Target, a bacterial MarR family transcriptional regulator: MSYSLEQRRVYLDMIDQVGQRWLHLFRGDPEMYSAAYWDLLTSLWRAGQPMRKTDALAAMHGIRSAHTAGKYVDAAISRGLILEEDNPRDARSKVLRLAPQTQERLDAFFEEAVGDLVDAARRVEAHQD

Starting design, a 63-residue minibinder: SLEELFEIVADPKLDADEKLQRLMGYIFDLVEKYGLENVKKIRSEKDVDKRIDLMKKIAKEFQ

The site was largely helical. The target offered a nonpolar stretch at Tyr11, Leu12, Ile15 and Val18, an aromatic cluster of Trp22, Tyr33 and Trp38, and a patch formed by Phe110, Ala113, Val114 and Leu117. Its Arg8, Asp16 and Arg46 supplied charges. All structures and changes in binding described here were computed, and none was checked by experiment. Every edit was made in the binder, and each mutant was built from and compared with the best design so far, called the working design.

The first mutant, Asp17→Tyr with Arg43→Met, ranked far higher and became the working design. On helix 2, Asp17 had formed a salt bridge with target Arg46, whereas the tyrosine lay against Arg46 and Phe110. On helix 3, methionine replaced a salt bridge to target Asp16 with packing. Burying more surface may have outweighed the lost charge pairs.

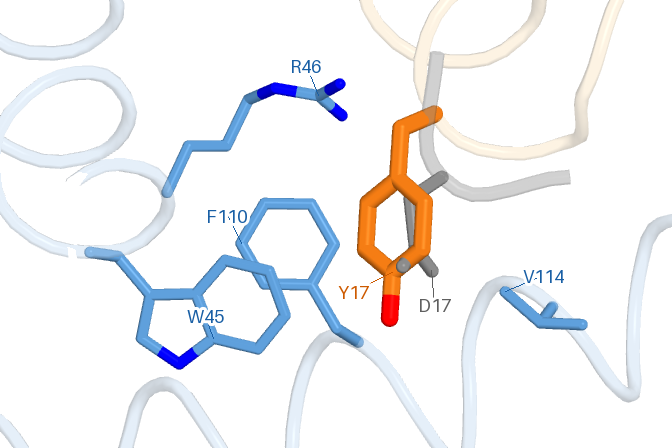
Asp17→Tyr near target Trp45, Arg46 and Phe110, with the old side chain gray, the new one orange and target residues blue. Throughout, dashed lines are the polar contacts of just the one model drawn; the text follows the consensus of the predictions, so the two can differ.

Leu20→Tyr, Gln21→Trp and Met24→Val were together strongly disfavored by the calculation, which found no reliable binding mode. Leu20 had rested on target Phe110, Ala113 and Leu117, and the other two on Trp38. Two large rings and a shortened side chain probably spoiled the fit of helix 2.

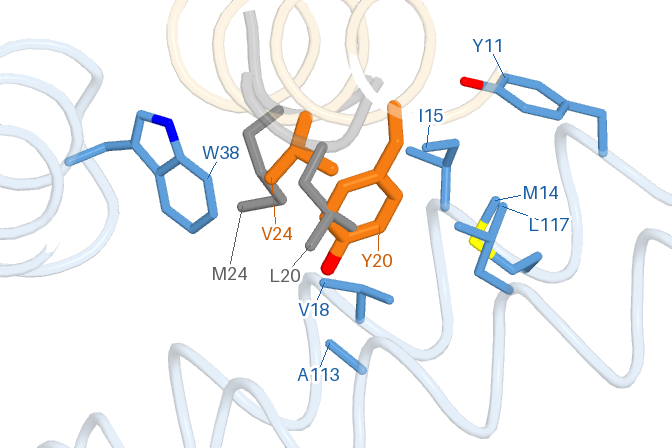
Leu20→Tyr and Met24→Val amid target Val18, Trp38, Ala113 and Leu117.

With Glu7→Asp and Gln21→Ser, the design ranked higher, and both edits were kept. On helix 1, the shorter acid retained the hydrogen bond to target Tyr3 and added one involving the backbone. Serine only grazed target Trp38, where glutamine had packed, and binder Tyr17 now reached target Thr42, perhaps because room had opened.

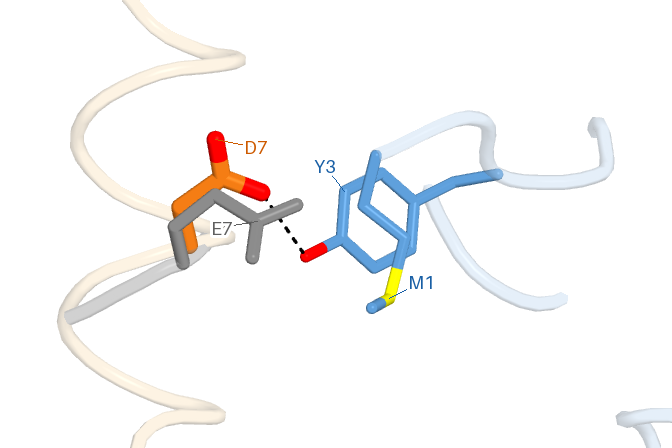
Glu7→Asp beside target Met1 and Tyr3.

The pair Met24→Ile and Phe28→Tyr ranked far lower and could not be placed with confidence. Both original residues had nestled against target Trp22 and Trp38. A branched side chain or an added hydroxyl may have been hard to accommodate there.

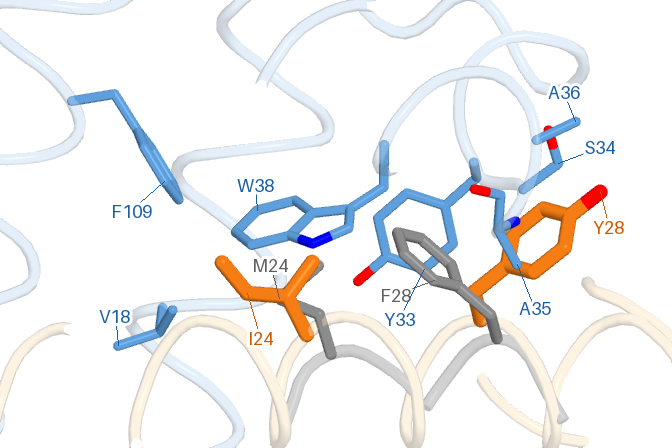
Phe28→Tyr and Met24→Ile, laid onto the earlier pose, near target Val18, Tyr33 and Trp38.

Tyr17→Phe with Met43→Phe was disfavored. The ring at 17 kept its packing but, lacking a hydroxyl, lost a hydrogen bond to target Thr42. Phe43 still touched target Asp16 and also reached Ile15. The missing bond was a plausible cause, though it was not tested separately.

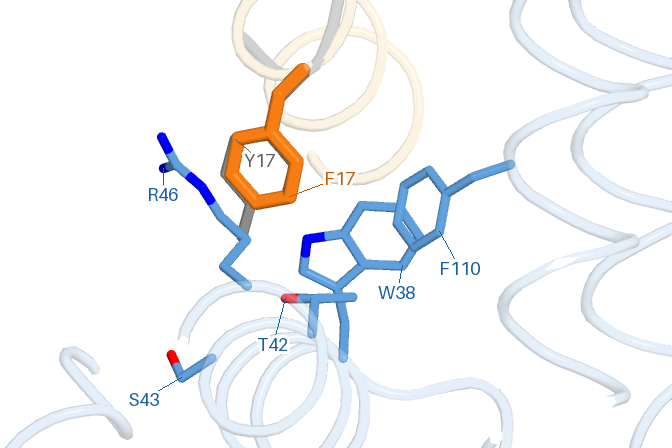
Tyr17→Phe near target Thr42, Arg46 and Phe110.

Combining Leu23→Asn, Phe28→Met and Val31→Lys sent the design far down the ranking and left its placement uncertain. Binder Leu23 had covered target Met14, Ile15 and Val18, Phe28 the aromatic cluster, and Val31 the ring of Tyr33. An amide and a charge were probably poor partners for these greasy surfaces.

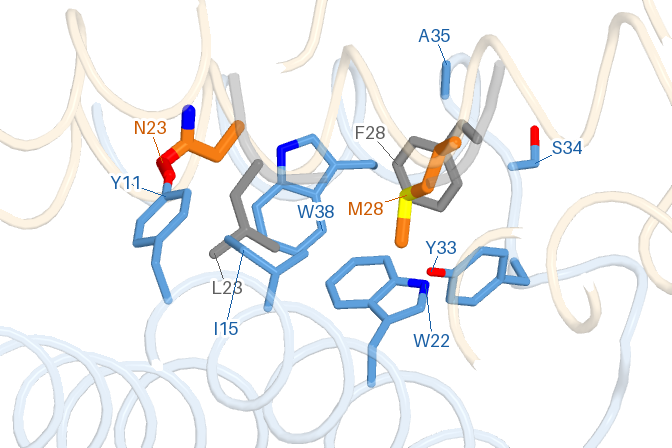
Phe28→Met and Leu23→Asn near target Ile15, Trp22, Tyr33 and Trp38.

Ile27→Leu, Leu36→Phe and Ile42→Met were favored by the calculation and carried forward. Leu27 stayed on target Ile15 but left Tyr33, and Met42 merely brushed target Asp16. On helix 3, Phe36 kept the leucine's contacts with target Pro30 and Tyr33 and extended to target Leu23, while binder Lys40 and Met43 also gained packing. Closer seating of this helix may have offset the salt bridges lost by binder Lys46.

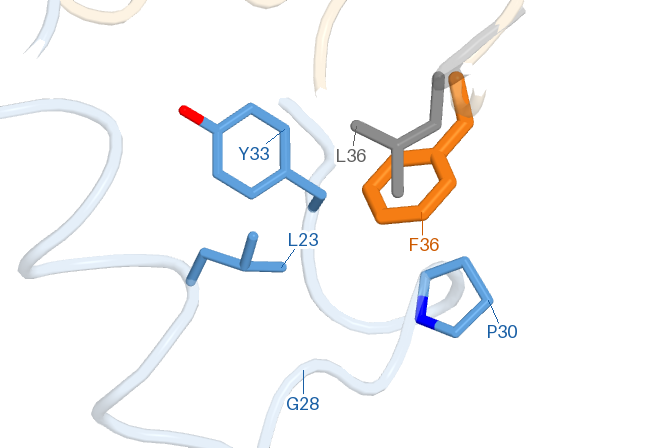
Leu36→Phe against target Leu23, Pro30 and Tyr33.

A mutant carrying Val9→Ala, Leu20→Arg and Asp49→Asn ranked far lower, with no dependable model of the complex. Val9 had touched target Tyr11 and Met14, and Asp49, on helix 4, had paired with target Arg9. Besides trimming one and neutralizing the other, the edits put a charge into the nonpolar pocket around Leu20, probably at considerable cost.

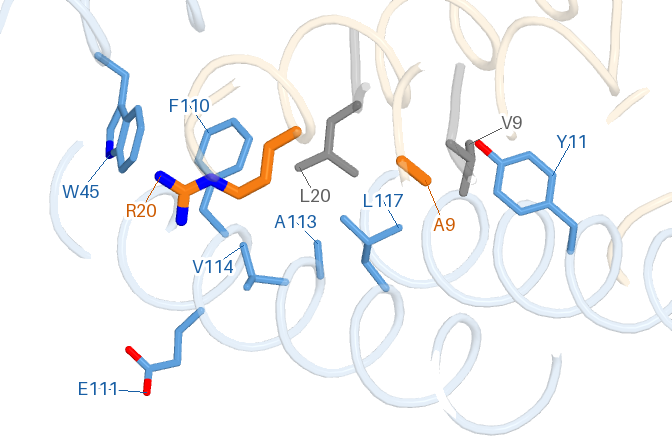
Leu20→Arg and Val9→Ala near target Tyr11, Phe110, Ala113 and Leu117.

The calculation disfavored Met42→Val with Met43→Ile. Position 42 remained marginal. Met43 had stretched across target Asp16, Gly19, Gln20 and Tyr33, but isoleucine lost Gly19 and Tyr33. A new backbone hydrogen bond with Gln20 apparently did not compensate for the shorter reach.

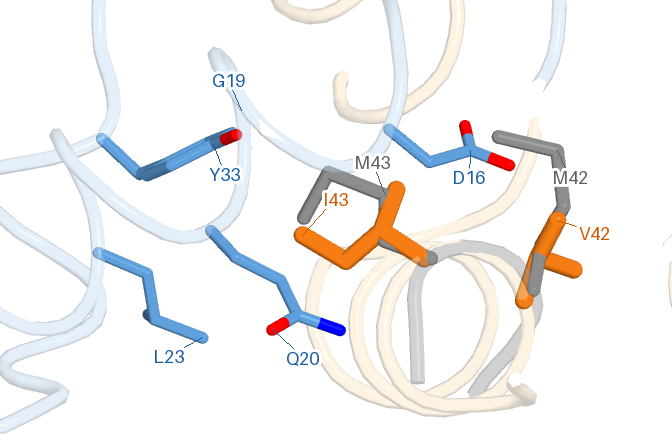
Met43→Ile and Met42→Val near target Asp16, Gly19, Gln20 and Tyr33.

Met43→Ser with Arg51→His ranked lower, and the binder adopted a different pose. Serine made no lasting contact, while position 51 on helix 4 exchanged its salt bridge with target Asp16 for packing and a hydrogen bond with Tyr11. Releasing both holds on Asp16 may have allowed the shift.

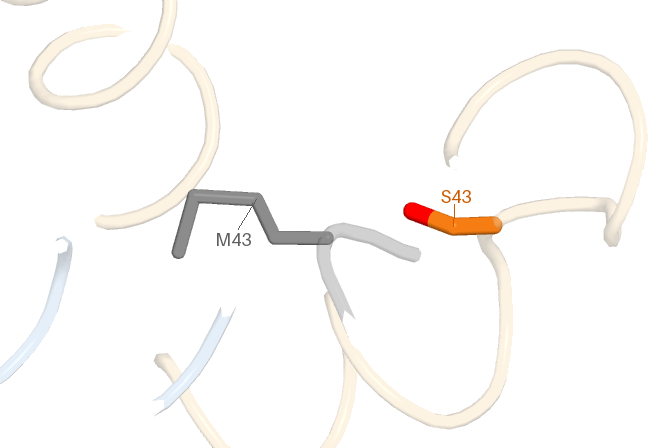
Met43→Ser, with the earlier binder laid onto the mutant's pose and no target residue near enough to draw.

Leu5→Phe, Lys19→Glu and Phe36→Ala were heavily disfavored, and no convincing pose emerged. Leu5 had touched target Ile15, and Lys19 target Leu117. Alanine could hardly have replaced the ring lying on target Leu23, Pro30 and Tyr33, although the added bulk or reversed charge might also have hurt.

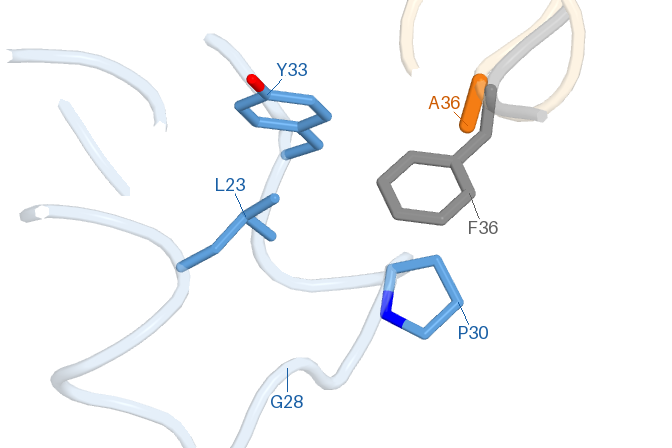
Phe36→Ala near target Leu23, Pro30 and Tyr33.

Restoring the starting residues through Tyr17→Asp, Ser21→Gln and Leu27→Ile gave a far lower rank. Asp17 touched only target Trp45, and Gln21 took over the hydrogen bond to Thr42, while position 27 stayed on Ile15. Binder Asp15 and Glu18 gained salt bridges to target Arg46, but these seemed a poor substitute for the tyrosine's packing.

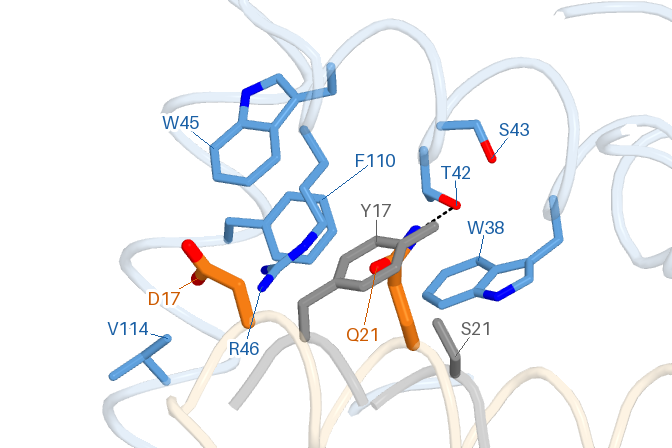
Tyr17→Asp and Ser21→Gln near target Trp38, Thr42, Trp45 and Arg46.

Glu3→Gln with Phe28→Met left the rank about the same and was not adopted. Glutamine replaced the salt bridge to target Arg8 with a hydrogen bond and also contacted Met1 and Tyr3. Methionine kept the phenylalanine's partners except target Ala35. This suggested that the earlier Met28 mutant had suffered mainly from its Asn23 or Lys31.

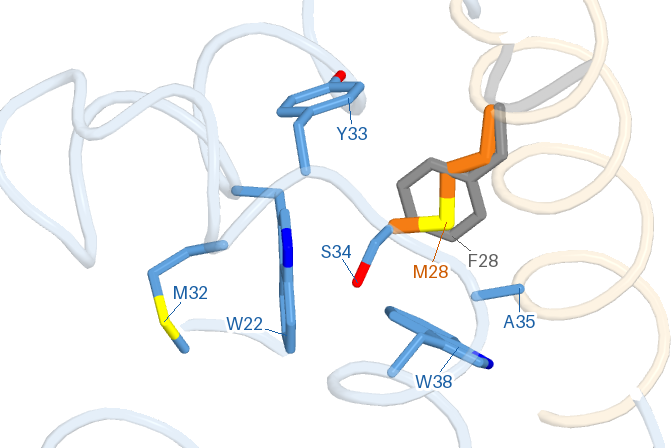
Phe28→Met among target Trp22, Tyr33, Ser34 and Trp38.

The calculation strongly disfavored Leu2→Met, Tyr17→Pro and Arg51→Glu, and the pose changed. Met2 lost hold of target Leu12, and Pro17 touched Trp45 instead of Thr42, Arg46 and Phe110. Glu51 lay on target Tyr11, having lost the pairing with Asp16, which an acid would be expected to repel.

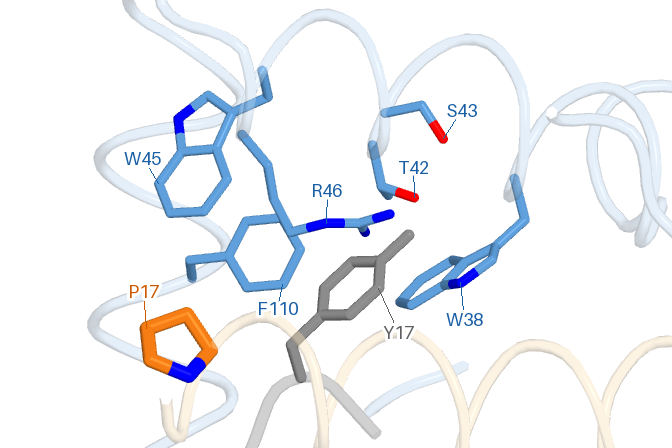
Tyr17→Pro near target Thr42, Trp45, Arg46 and Phe110.

Val9→Gln with Met43→Leu ranked far lower. Glutamine kept the valine's neighbors, target Tyr11 and Met14, but brought a polar amide to them. Leu43 retained only target Asp16, and binder Lys40 lost target Leu23. Helix 3 seemed to have loosened, though the contacts did not fully explain so large a fall.

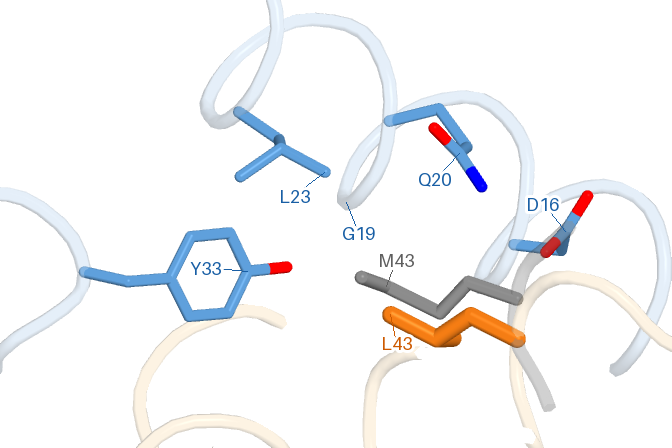
Met43→Leu near target Asp16, Gly19, Gln20 and Tyr33.

Glu3→Leu, Leu5→Ala and Leu20→Pro were strongly disfavored, leaving no trustworthy pose. The first removed the charge that had paired with target Arg8, and the second shortened a side chain resting on Ile15. Proline probably both vacated the pocket at 20 and distorted helix 2.

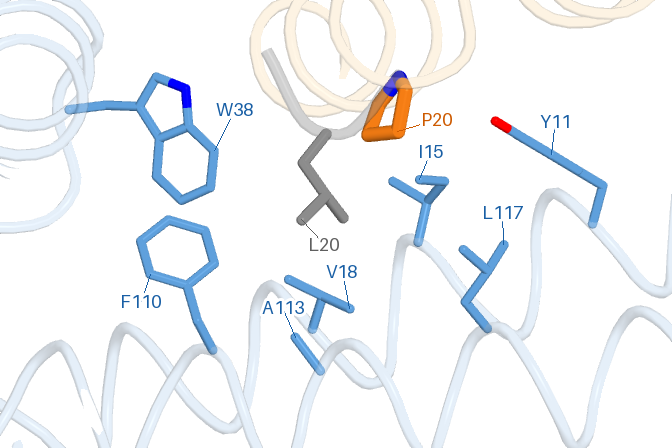
Leu20→Pro facing target Val18, Trp38, Phe110 and Leu117.

For Phe28→Asn with Ser44→Ala, the rank was far lower. Ser44 had only skimmed target Gln20, and alanine made no persistent contact. Asn28 hydrogen-bonded to the backbone of target Ser34 but lost Trp22 and Trp38. Since methionine had kept both and been tolerated, nonpolar bulk seemed to matter more here than aromaticity.

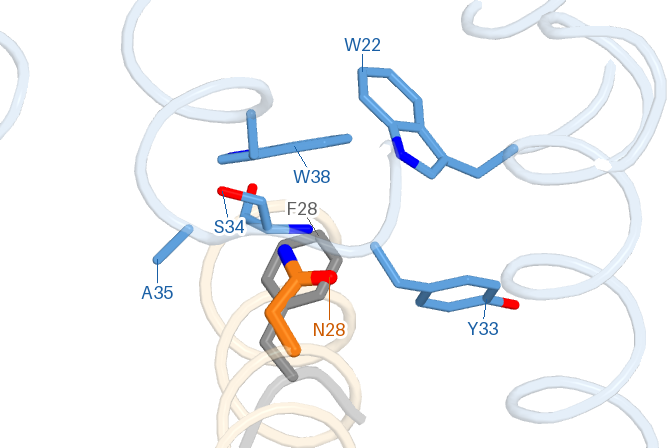
Phe28→Asn among target Trp22, Tyr33, Ser34 and Trp38.

Asp7→Leu with Leu27→Asp ranked far lower, and its binding mode was unresolved. Leucine could not reproduce the side-chain hydrogen bonding of Asp7 to target Tyr3, and aspartate put a charge where Leu27 had met target Ile15. Either mismatch could have been responsible.

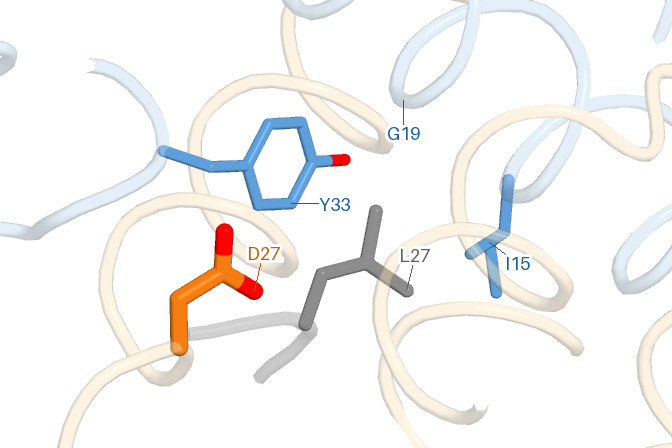
Leu27→Asp, laid onto the earlier pose, near target Ile15, Gly19 and Tyr33.

The best design overall carried Glu7→Asp, Asp17→Tyr, Gln21→Ser, Ile27→Leu, Leu36→Phe, Ile42→Met and Arg43→Met. It ranked far higher than the start, with a confidently predicted interface.

Final design: SLEELFDIVADPKLDAYEKLSRLMGYLFDLVEKYGFENVKKMMSEKDVDKRIDLMKKIAKEFQ

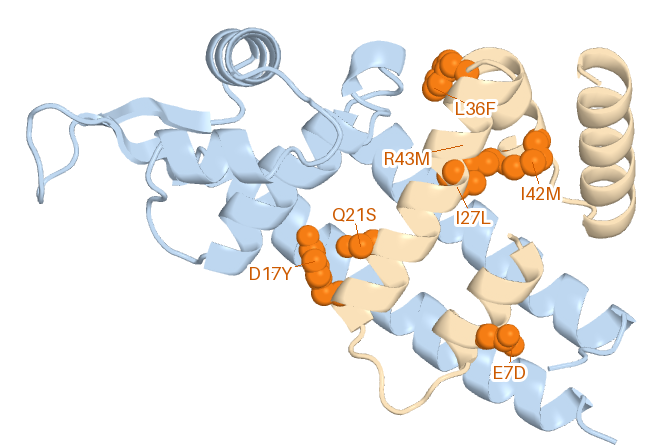
The final complex, with the target pale blue, the binder pale orange and side chains that differ from the start as orange spheres.

Because edits came in groups, the preferences at single positions remained inferences. The predictions favored a nonpolar face on binder helix 2: Leu20 against target Phe110 and Leu117, Leu23 and Leu27 against Ile15, and Met24 with a large hydrophobic residue at 28 against the tryptophans. Binder Tyr17 offered both a ring for target Arg46 and Phe110 and a hydroxyl for Thr42, with a small serine nearby at 21. Helix 3 fared best with phenylalanine at 36 and a long, unbranched methionine at 43, while helix 1 laid Phe6 and Val9 on target Tyr11. Polar contacts lay at the rim, where binder Asp7 met target Tyr3 and binder Arg51 met target Asp16. The predictions ran against charges or amides in the nonpolar core, proline in helix 2, shrinking the large anchoring side chains, and trading their packing for extra salt bridges.